Engineer: The target is a DNA primase/polymerase bifunctional N-terminal domain-containing protein.

Target sequence: MSTTADGTQRESVATWLAESLNTPGNAHRQWAQTTVAGLALGRRFAAVRLADQLVCAVAVRAPAMTTPSAVLGALGGPVIHAPHSRRFYALVPASPPGHVLGPHAEYLGLGCFLGVPRVGDDQPDELASYWFVPMARPGALCDPIRVLDLVETGTAVLSKMAEA

Starting minibinder sequence: SSLSEENTVRVYVFEHEGGVFAWSELFGLMAFDEDGNPAKDWVVKLPDNIEELNPIIFRVLKNDDTRKLIQAAAREFIKKLQ

Backbone model:
Amino acid sequence: MSTTADGTQRESVATWLAESLNTPGNAHRQWAQTTVAGLALGRRFAAVRLADQLVCAVAVRAPAMTTPSAVLGALGGPVIHAPHSRRFYALVPASPPGHVLGPHAEYLGLGCFLGVPRVGDDQPDELASYWFVPMARPGALCDPIRVLDLVETGTAVLSKMAEA
Amino acid sequence: SSLSEENTVRVYVFEHEGGVFAWSELFGLMAFDEDGNPAKDWVVKLPDNIEELNPIIFRVLKNDDTRKLIQAAAREFIKKLQ
Repeated sequence: MSTTADGTQRESVATWLAESLNTPGNAHRQWAQTTVAGLALGRRFAAVRLADQLVCAVAVRAPAMTTPSAVLGALGGPVIHAPHSRRFYALVPASPPGHVLGPHAEYLGLGCFLGVPRVGDDQPDELASYWFVPMARPGALCDPIRVLDLVETGTAVLSKMAEA
Repeated sequence: SSLSEENTVRVYVFEHEGGVFAWSELFGLMAFDEDGNPAKDWVVKLPDNIEELNPIIFRVLKNDDTRKLIQAAAREFIKKLQ
């Protein structure tokens, strides 16, 4: 059962996310009406889109097999899962990497909008995105270095699998 | 009158990579699936020329459910794509 402190933290996170829009009330209205809000990327935060297969490749690589939860939890910030589209979105600082991330990942910044699930919607859903890793505090984002390491590792694994 | 003009909402509806989207300054960006229902799994890049598109104009009245009006516009747009 959630405590009052948990409810206050969720409200603070939602407020922080909504400030990505020029009119933050639009986000709150969309969360209330459709459970998903269209948030602007590239100002307060951005996203790195990660293919499901990329994350899985990192998780099952020899010799230390692990899980997607452990792999993505190690990024240090919030991750959205979109199972229908077979992709994750790691929320990162709004700082483009300066290079293309390969065929299994993409930085999404200025000019992009992302459908962001309502804070607290963290149960798997085949049709809706949900918080795979919630935002722990307002503005707590994934470490971009760790996201890049994940992408490079998973890409190498997938490349070796394709050669076999 | 000037008051009735201030109560209008411009909505730009567009297609991107198989999805249908509606943008307005009042309600931001909304996404719809192929049945015209709100989409819950999406990402889109806003077109550079969105304000050059022909908007759908609504008059916003007291107690209007403007979201449902925008959704209806998106459904009409989807029909035209078919």

Analyst: All structures and binding outcomes here are computed predictions, not measurements.

Engineer: Should G28I in the binder go into the affinity-maturation round?

Analyst: No, it is predicted to undermine binding, so the start remains the working design. G28, in the binder's third strand, lightly brushes target N26 and Q30, while isoleucine grazes only N26. A branched side chain may be awkward so close to this target helix.

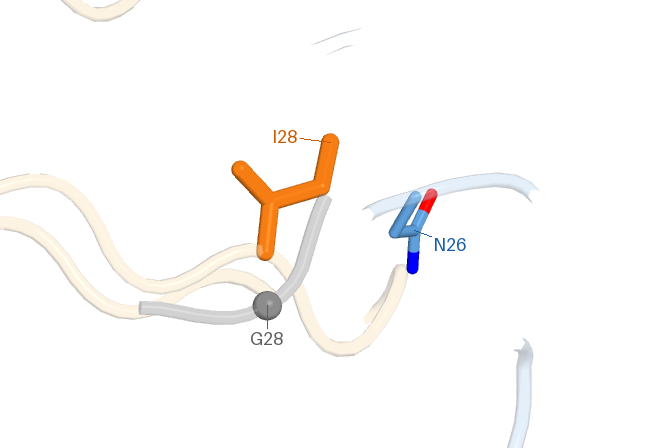
G28I beside target N26, with the old residue in gray, the new one in orange and the target in blue. These views use one predicted model apiece and draw its polar contacts as dashes; the discussion ignores those that don't recur across predictions.

Engineer: Would K40E with W42L make a stronger or a weaker candidate?

Analyst: Much weaker, the prediction says. Binder K40 rests against target V36 and A128 and hydrogen-bonds to S129. W42, in the binder's fourth strand, lies against target G38, F113, L114 and G115 and pairs backbones with G115. The candidate has no reliable bound position. Leucine may be too small to replace the broad tryptophan ring, but either substitution could be responsible.

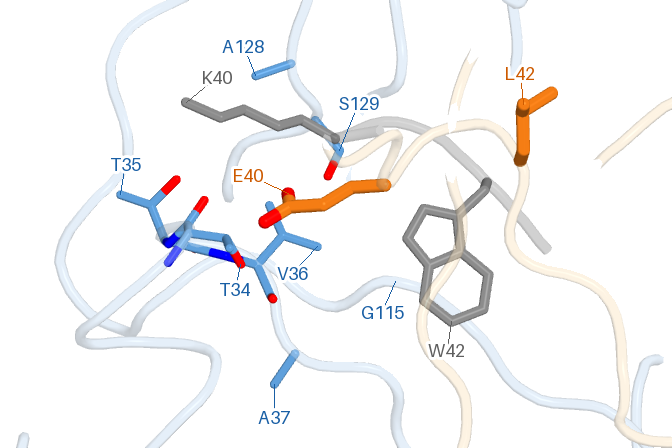
K40E and W42L laid onto the earlier pose, near target V36, G115, A128 and S129.

Engineer: Would ordering E25G with W42Q give me a better binder than I have now?

Analyst: No, expect a far worse one. Binder E25, in a loop, only skims target T23 and N26, whereas W42 has extensive contacts. The model cannot place this candidate with confidence. I suspect the exchange of an aromatic ring for a polar amide, though glycine could also loosen the loop.

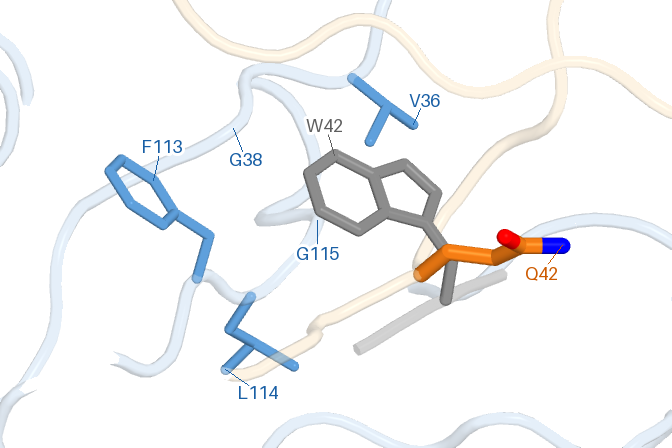
W42Q laid onto the earlier pose, among target V36, G38, F113, L114 and G115.

Engineer: Is the binder worse or better after F27S?

Analyst: It is predicted to bind better, and this becomes the working design. In the binder's third strand, F27 leans on target R29 and makes a backbone hydrogen bond to Q30. Serine only brushes target N26 and Q30. With less contact at this position, the interface offers no clear reason for the gain.

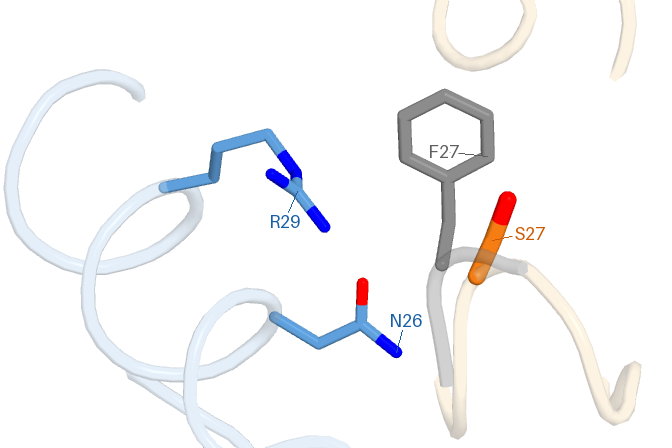
F27S beside target N26 and R29.

Engineer: Following S27N and K40E, how does the binder compare with the working design?

Analyst: It binds better in the prediction, and both substitutions carry forward. Binder N27 regains the backbone hydrogen bond to target Q30. Binder E40 gives up lysine's contact with target V36 but keeps A128 and the bonds to S129. The backbone bond from binder L26 also moves from target N26 to R29. Neither substitution can take the credit alone, but K40E is tolerated here, which points to W42L in the earlier pair.

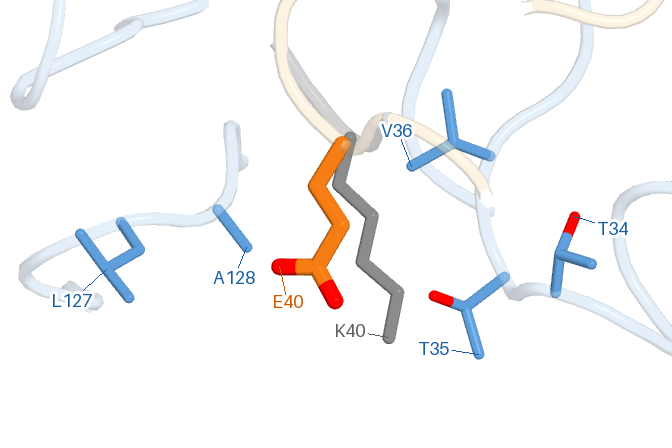
K40E near target T34, V36, L127 and A128.

Engineer: Should L29F with E40K go into affinity maturation?

Analyst: No, the pair is predicted to undermine binding severely. At binder position 29, in the third strand, phenylalanine keeps leucine's contact with target F113 and its backbone bond to Q30. Binder K40 recovers target V36 while holding A128 and S129. Elsewhere, binder R67 stops resting against target Q33. The larger ring might shift the fit, but the contacts change little and do not settle the cause.

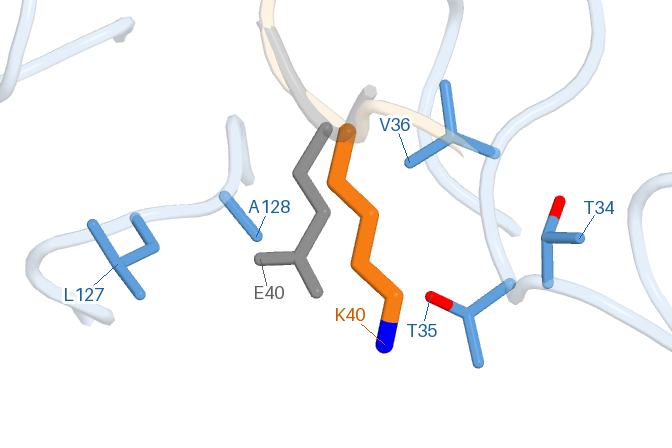
E40K near target T34, V36, L127 and A128.

Engineer: Would R67F be a stronger or a weaker candidate?

Analyst: Far weaker, as modelled. R67, in the binder's second helix, both lies against target Q33 and hydrogen-bonds to it. Phenylalanine cannot make that side-chain bond and sits against target T34 instead. Binder V43 gains contact with target Y89, but binder L26 loses its backbone bond to target R29. In this design, the new packing apparently does not repay the lost polar contacts.

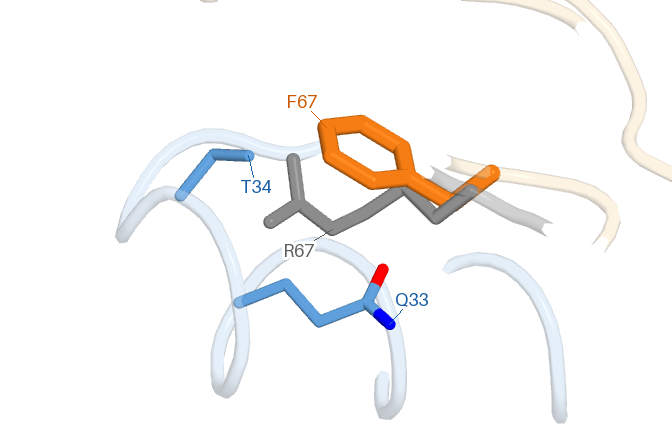
R67F beside target Q33 and T34.

Engineer: Would ordering V43A with K45R get me a better binder?

Analyst: No, a much worse one is predicted. Both positions lie in the binder's fourth strand, where V43 touches target L114 and K45 lies along target G111 and C112. No dependable complex emerges for the candidate. Alanine removes nonpolar surface and arginine adds a broader charged tip, so either could disturb how the strand sits.

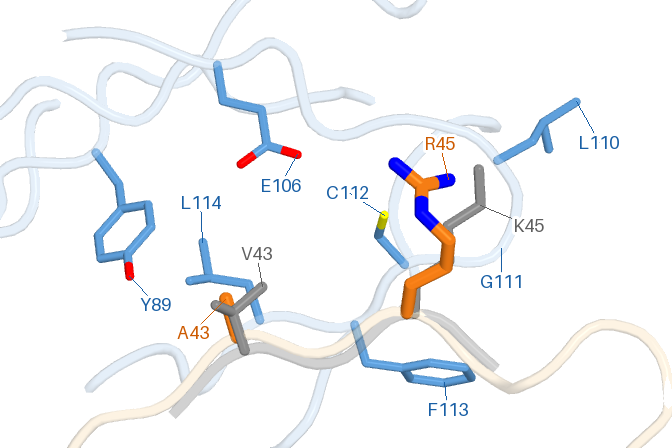
V43A and K45R near target Y89, G111, C112 and L114.

Engineer: Is the binder worse or better than the working design after K45Y?

Analyst: Far worse, by prediction. Lysine fits along target G111 and C112, but with tyrosine the binder's placement becomes uncertain, leaving no new contacts to trust. This substitution stands alone, so position 45 is itself sensitive. A rigid ring probably suits the site less than a slender, flexible chain, and the lost charge may also matter.

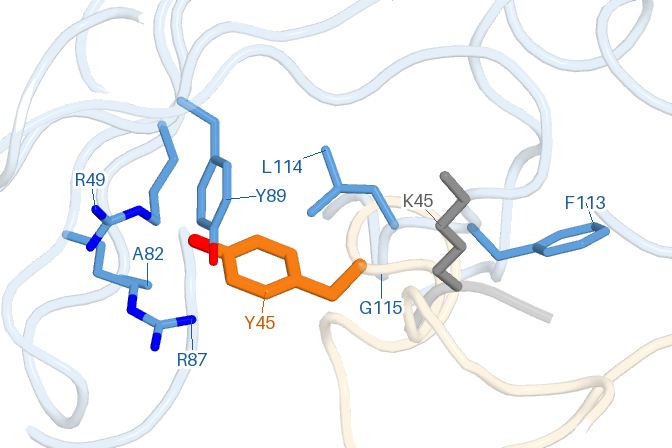
K45Y laid onto the earlier pose, with target R49, R87, Y89 and F113 among the residues drawn.

Engineer: Following E40Q, how does binding compare?

Analyst: It is computed to be much worse. In this binder loop, glutamine keeps glutamate's contacts with target A128 and S129 and adds V36. Farther away, binder L26 and N27 lose their backbone bonds to target R29 and Q30, respectively. Those losses may matter, but it is unclear why removing the charge would cause them.

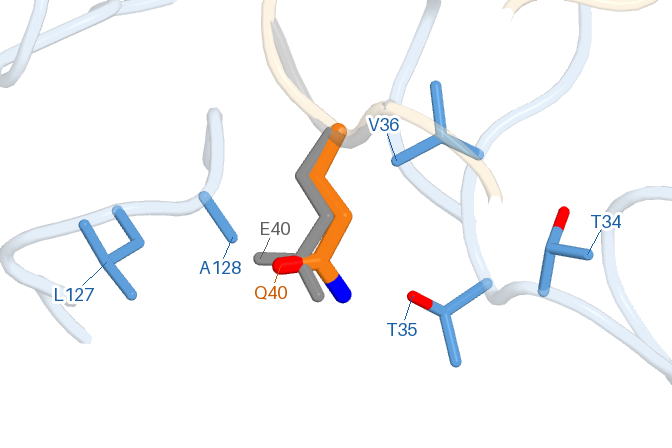
E40Q near target T34, V36, L127 and A128.

Engineer: Does E40I belong in the affinity-maturation round?

Analyst: It is optional, since predicted binding is about the same, and the working design keeps E40. Isoleucine touches target L127 as well as A128. It loses the backbone-to-backbone bond with target S129 but retains another hydrogen bond to that residue. Extra nonpolar contact may offset the loss, and a negative charge appears unnecessary here.

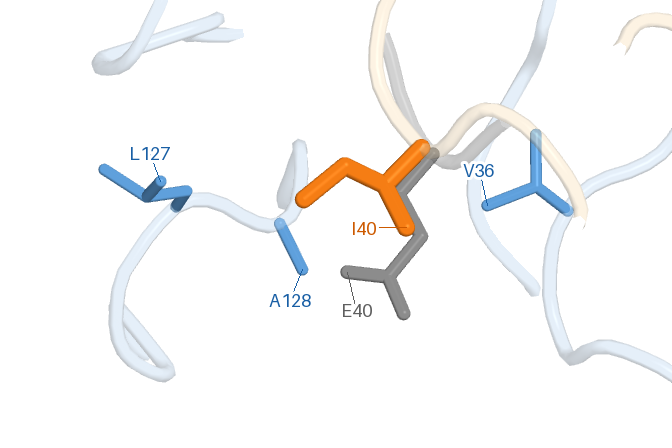
E40I beside target V36, L127 and A128.

Engineer: Would D41T with W42R be a stronger or a weaker candidate?

Analyst: Weaker by a wide margin, in the prediction. Binder D41, in the loop before the fourth strand, hydrogen-bonds to target S85, including its backbone, while binder W42 covers target G38 and F113 through G115. The candidate finds no convincing position on the target. Threonine may not reproduce aspartate's bonds, and arginine brings charge to a largely nonpolar patch, but their effects cannot be separated.

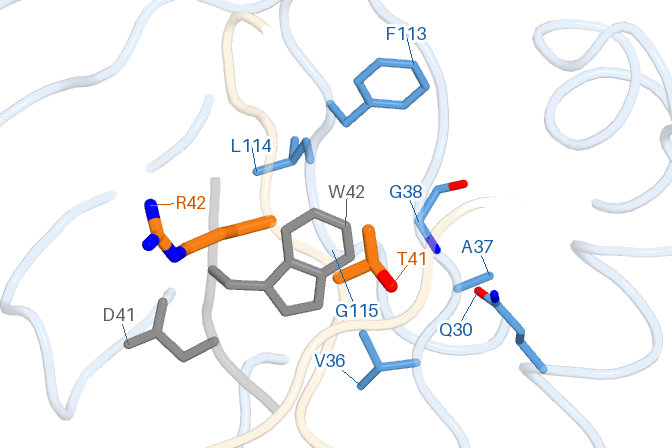
W42R and D41T laid onto the earlier pose, near target G38, F113, L114 and G115.

Engineer: Would I get a better binder by ordering G28S with K45R?

Analyst: No, the prediction is a far worse one. Binder G28 grazes target N26, and serine adds only a light touch on Q30. Binder R45 keeps target C112, loses G111 and forms a salt bridge with E106, while binder L26 loses its backbone bond to target R29. A new salt bridge evidently does not guarantee a gain. Taken with G28I, this may mean position 28 prefers glycine, though arginine could share the blame.

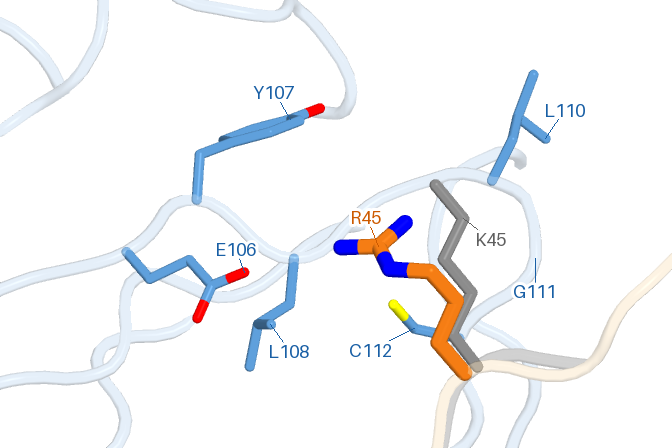
K45R near target E106, L108, G111 and C112.

Engineer: Is the binder worse or better after N27F with R67F?

Analyst: It is predicted to bind better, and the pair enters the working design. Binder F27 keeps asparagine's backbone bond to target Q30 and adds packing against R29 and Q33. Binder F67 lacks arginine's hydrogen bond but lies against both target Q33 and T34. In addition, binder E25 gains a backbone bond to target N26, and binder L26 and M30 settle against target R29 and Q30, respectively.

Context matters here: R67F alone does badly, and F27 trails serine when R67 is present. Both rings now meet target Q33, so they plausibly support each other in covering that helix.

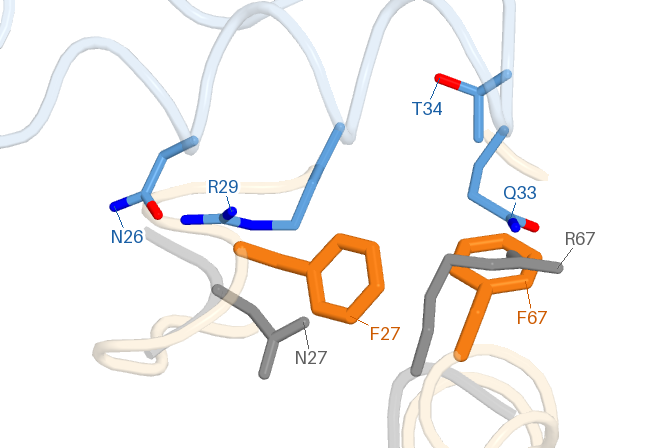
N27F and R67F beside target N26, R29, Q33 and T34.

Engineer: Following F27S and W42T, how does the binder compare with the working design?

Analyst: Its modelled binding is far worse, with no trustworthy bound arrangement. The substitutions remove one ring from target R29 and Q33 and another from the patch around target F113. Small polar side chains are unlikely to cover either surface. Losing W42 is again a suspect, but F27S, despite its earlier benefit, may be costly with F67 present.

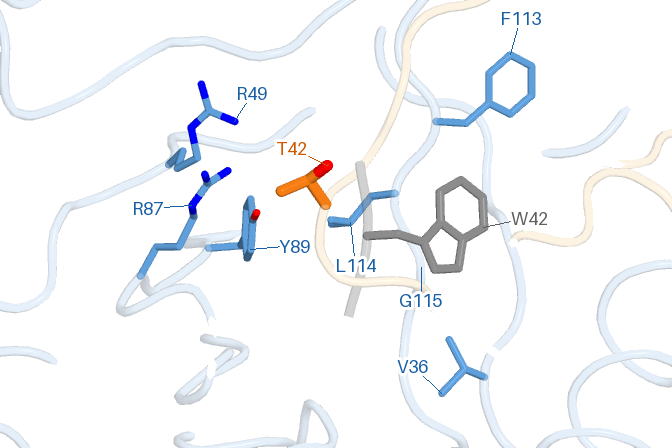
W42T laid onto the earlier pose, with target Y89, F113, L114 and G115 among the residues drawn.

Engineer: Should F27T with V44W go into affinity maturation?

Analyst: No, they are expected to weaken binding sharply. Threonine removes the ring that rests on target R29 and Q33. V44, in the binder's fourth strand, pairs backbones with target F113, and tryptophan's bulk might disrupt that pairing. The candidate's placement is too uncertain to show which substitution matters more.

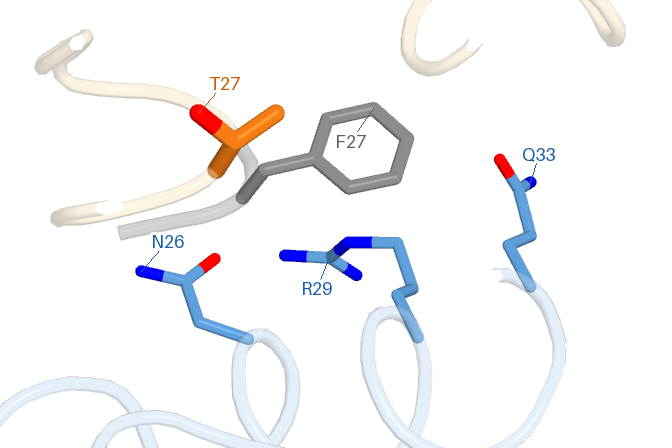
F27T beside target N26, R29 and Q33.

Engineer: Would E40K with K45R be a stronger or a weaker candidate?

Analyst: Neither. It is predicted to be about equivalent, so the working design stays. Binder K40 removes glutamate's like-charge approach to target D125, adds contact with V36 and keeps A128 and S129. Binder R45 rests on target C112 just as lysine does. Both substitutions may be neutral here, or their effects may cancel. Either way, the earlier poor pairs do not show that these residues are always harmful.

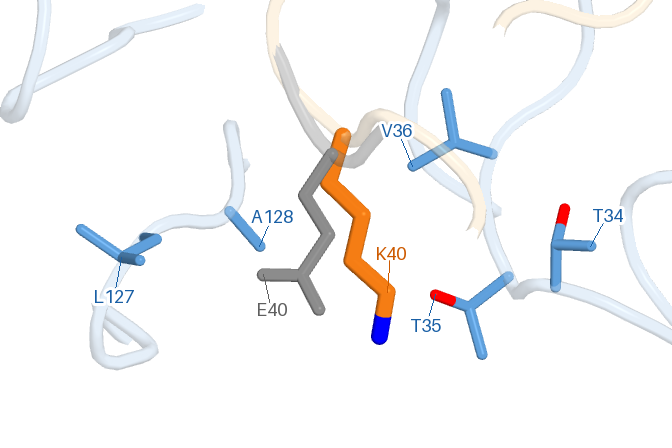
E40K near target T34, V36, L127 and A128.

Engineer: Which design comes out best overall?

Analyst: The one reached with N27F and R67F, whose predicted binding is far better than the start's and whose modelled interface is confident. Position 27 is back to phenylalanine, so the net substitutions are K40E and R67F.

Final sequence: SSLSEENTVRVYVFEHEGGVFAWSELFGLMAFDEDGNPAEDWVVKLPDNIEELNPIIFRVLKNDDTFKLIQAAAREFIKKLQ

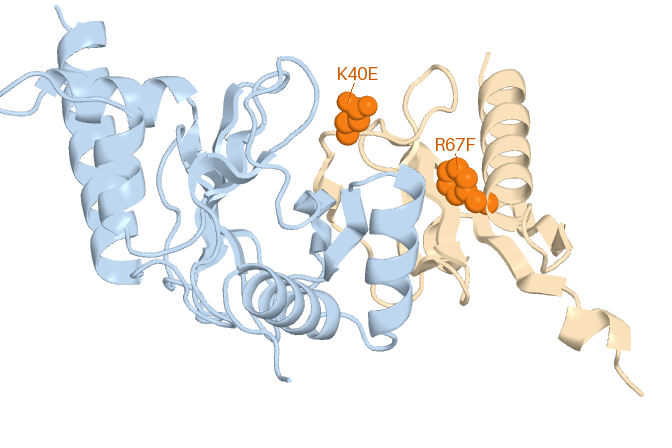
The whole final complex, with the target in pale blue, the binder in pale orange and the K40E and R67F side chains as orange spheres.

Engineer: What does this target want from a binder?

Analyst: The predictions favor two contact regions. In the first, binder W42, V44 and L46 pair backbones with target G115, F113 and G111. Keep the large aromatic W42, since every candidate replacing it fares far worse, although none changes it alone. Around it, the favored design has D41 bonding to target S85, compact valines at 43 and 44, and a flexible, positively charged side chain at 45, where tyrosine should be avoided. Binder position 40 holds target S129 through its backbone and accepts glutamate, isoleucine or lysine in particular settings, but glutamine does poorly.

In the second region, the predictions favor phenylalanines at binder positions 27 and 67 together, covering the target helix from R29 to T34. Avoid F67 without its partner. Glycine at 28 and leucine at 29 remain the safer choices, with the binder's nearby backbone free to hydrogen-bond to target N26, R29 and Q30.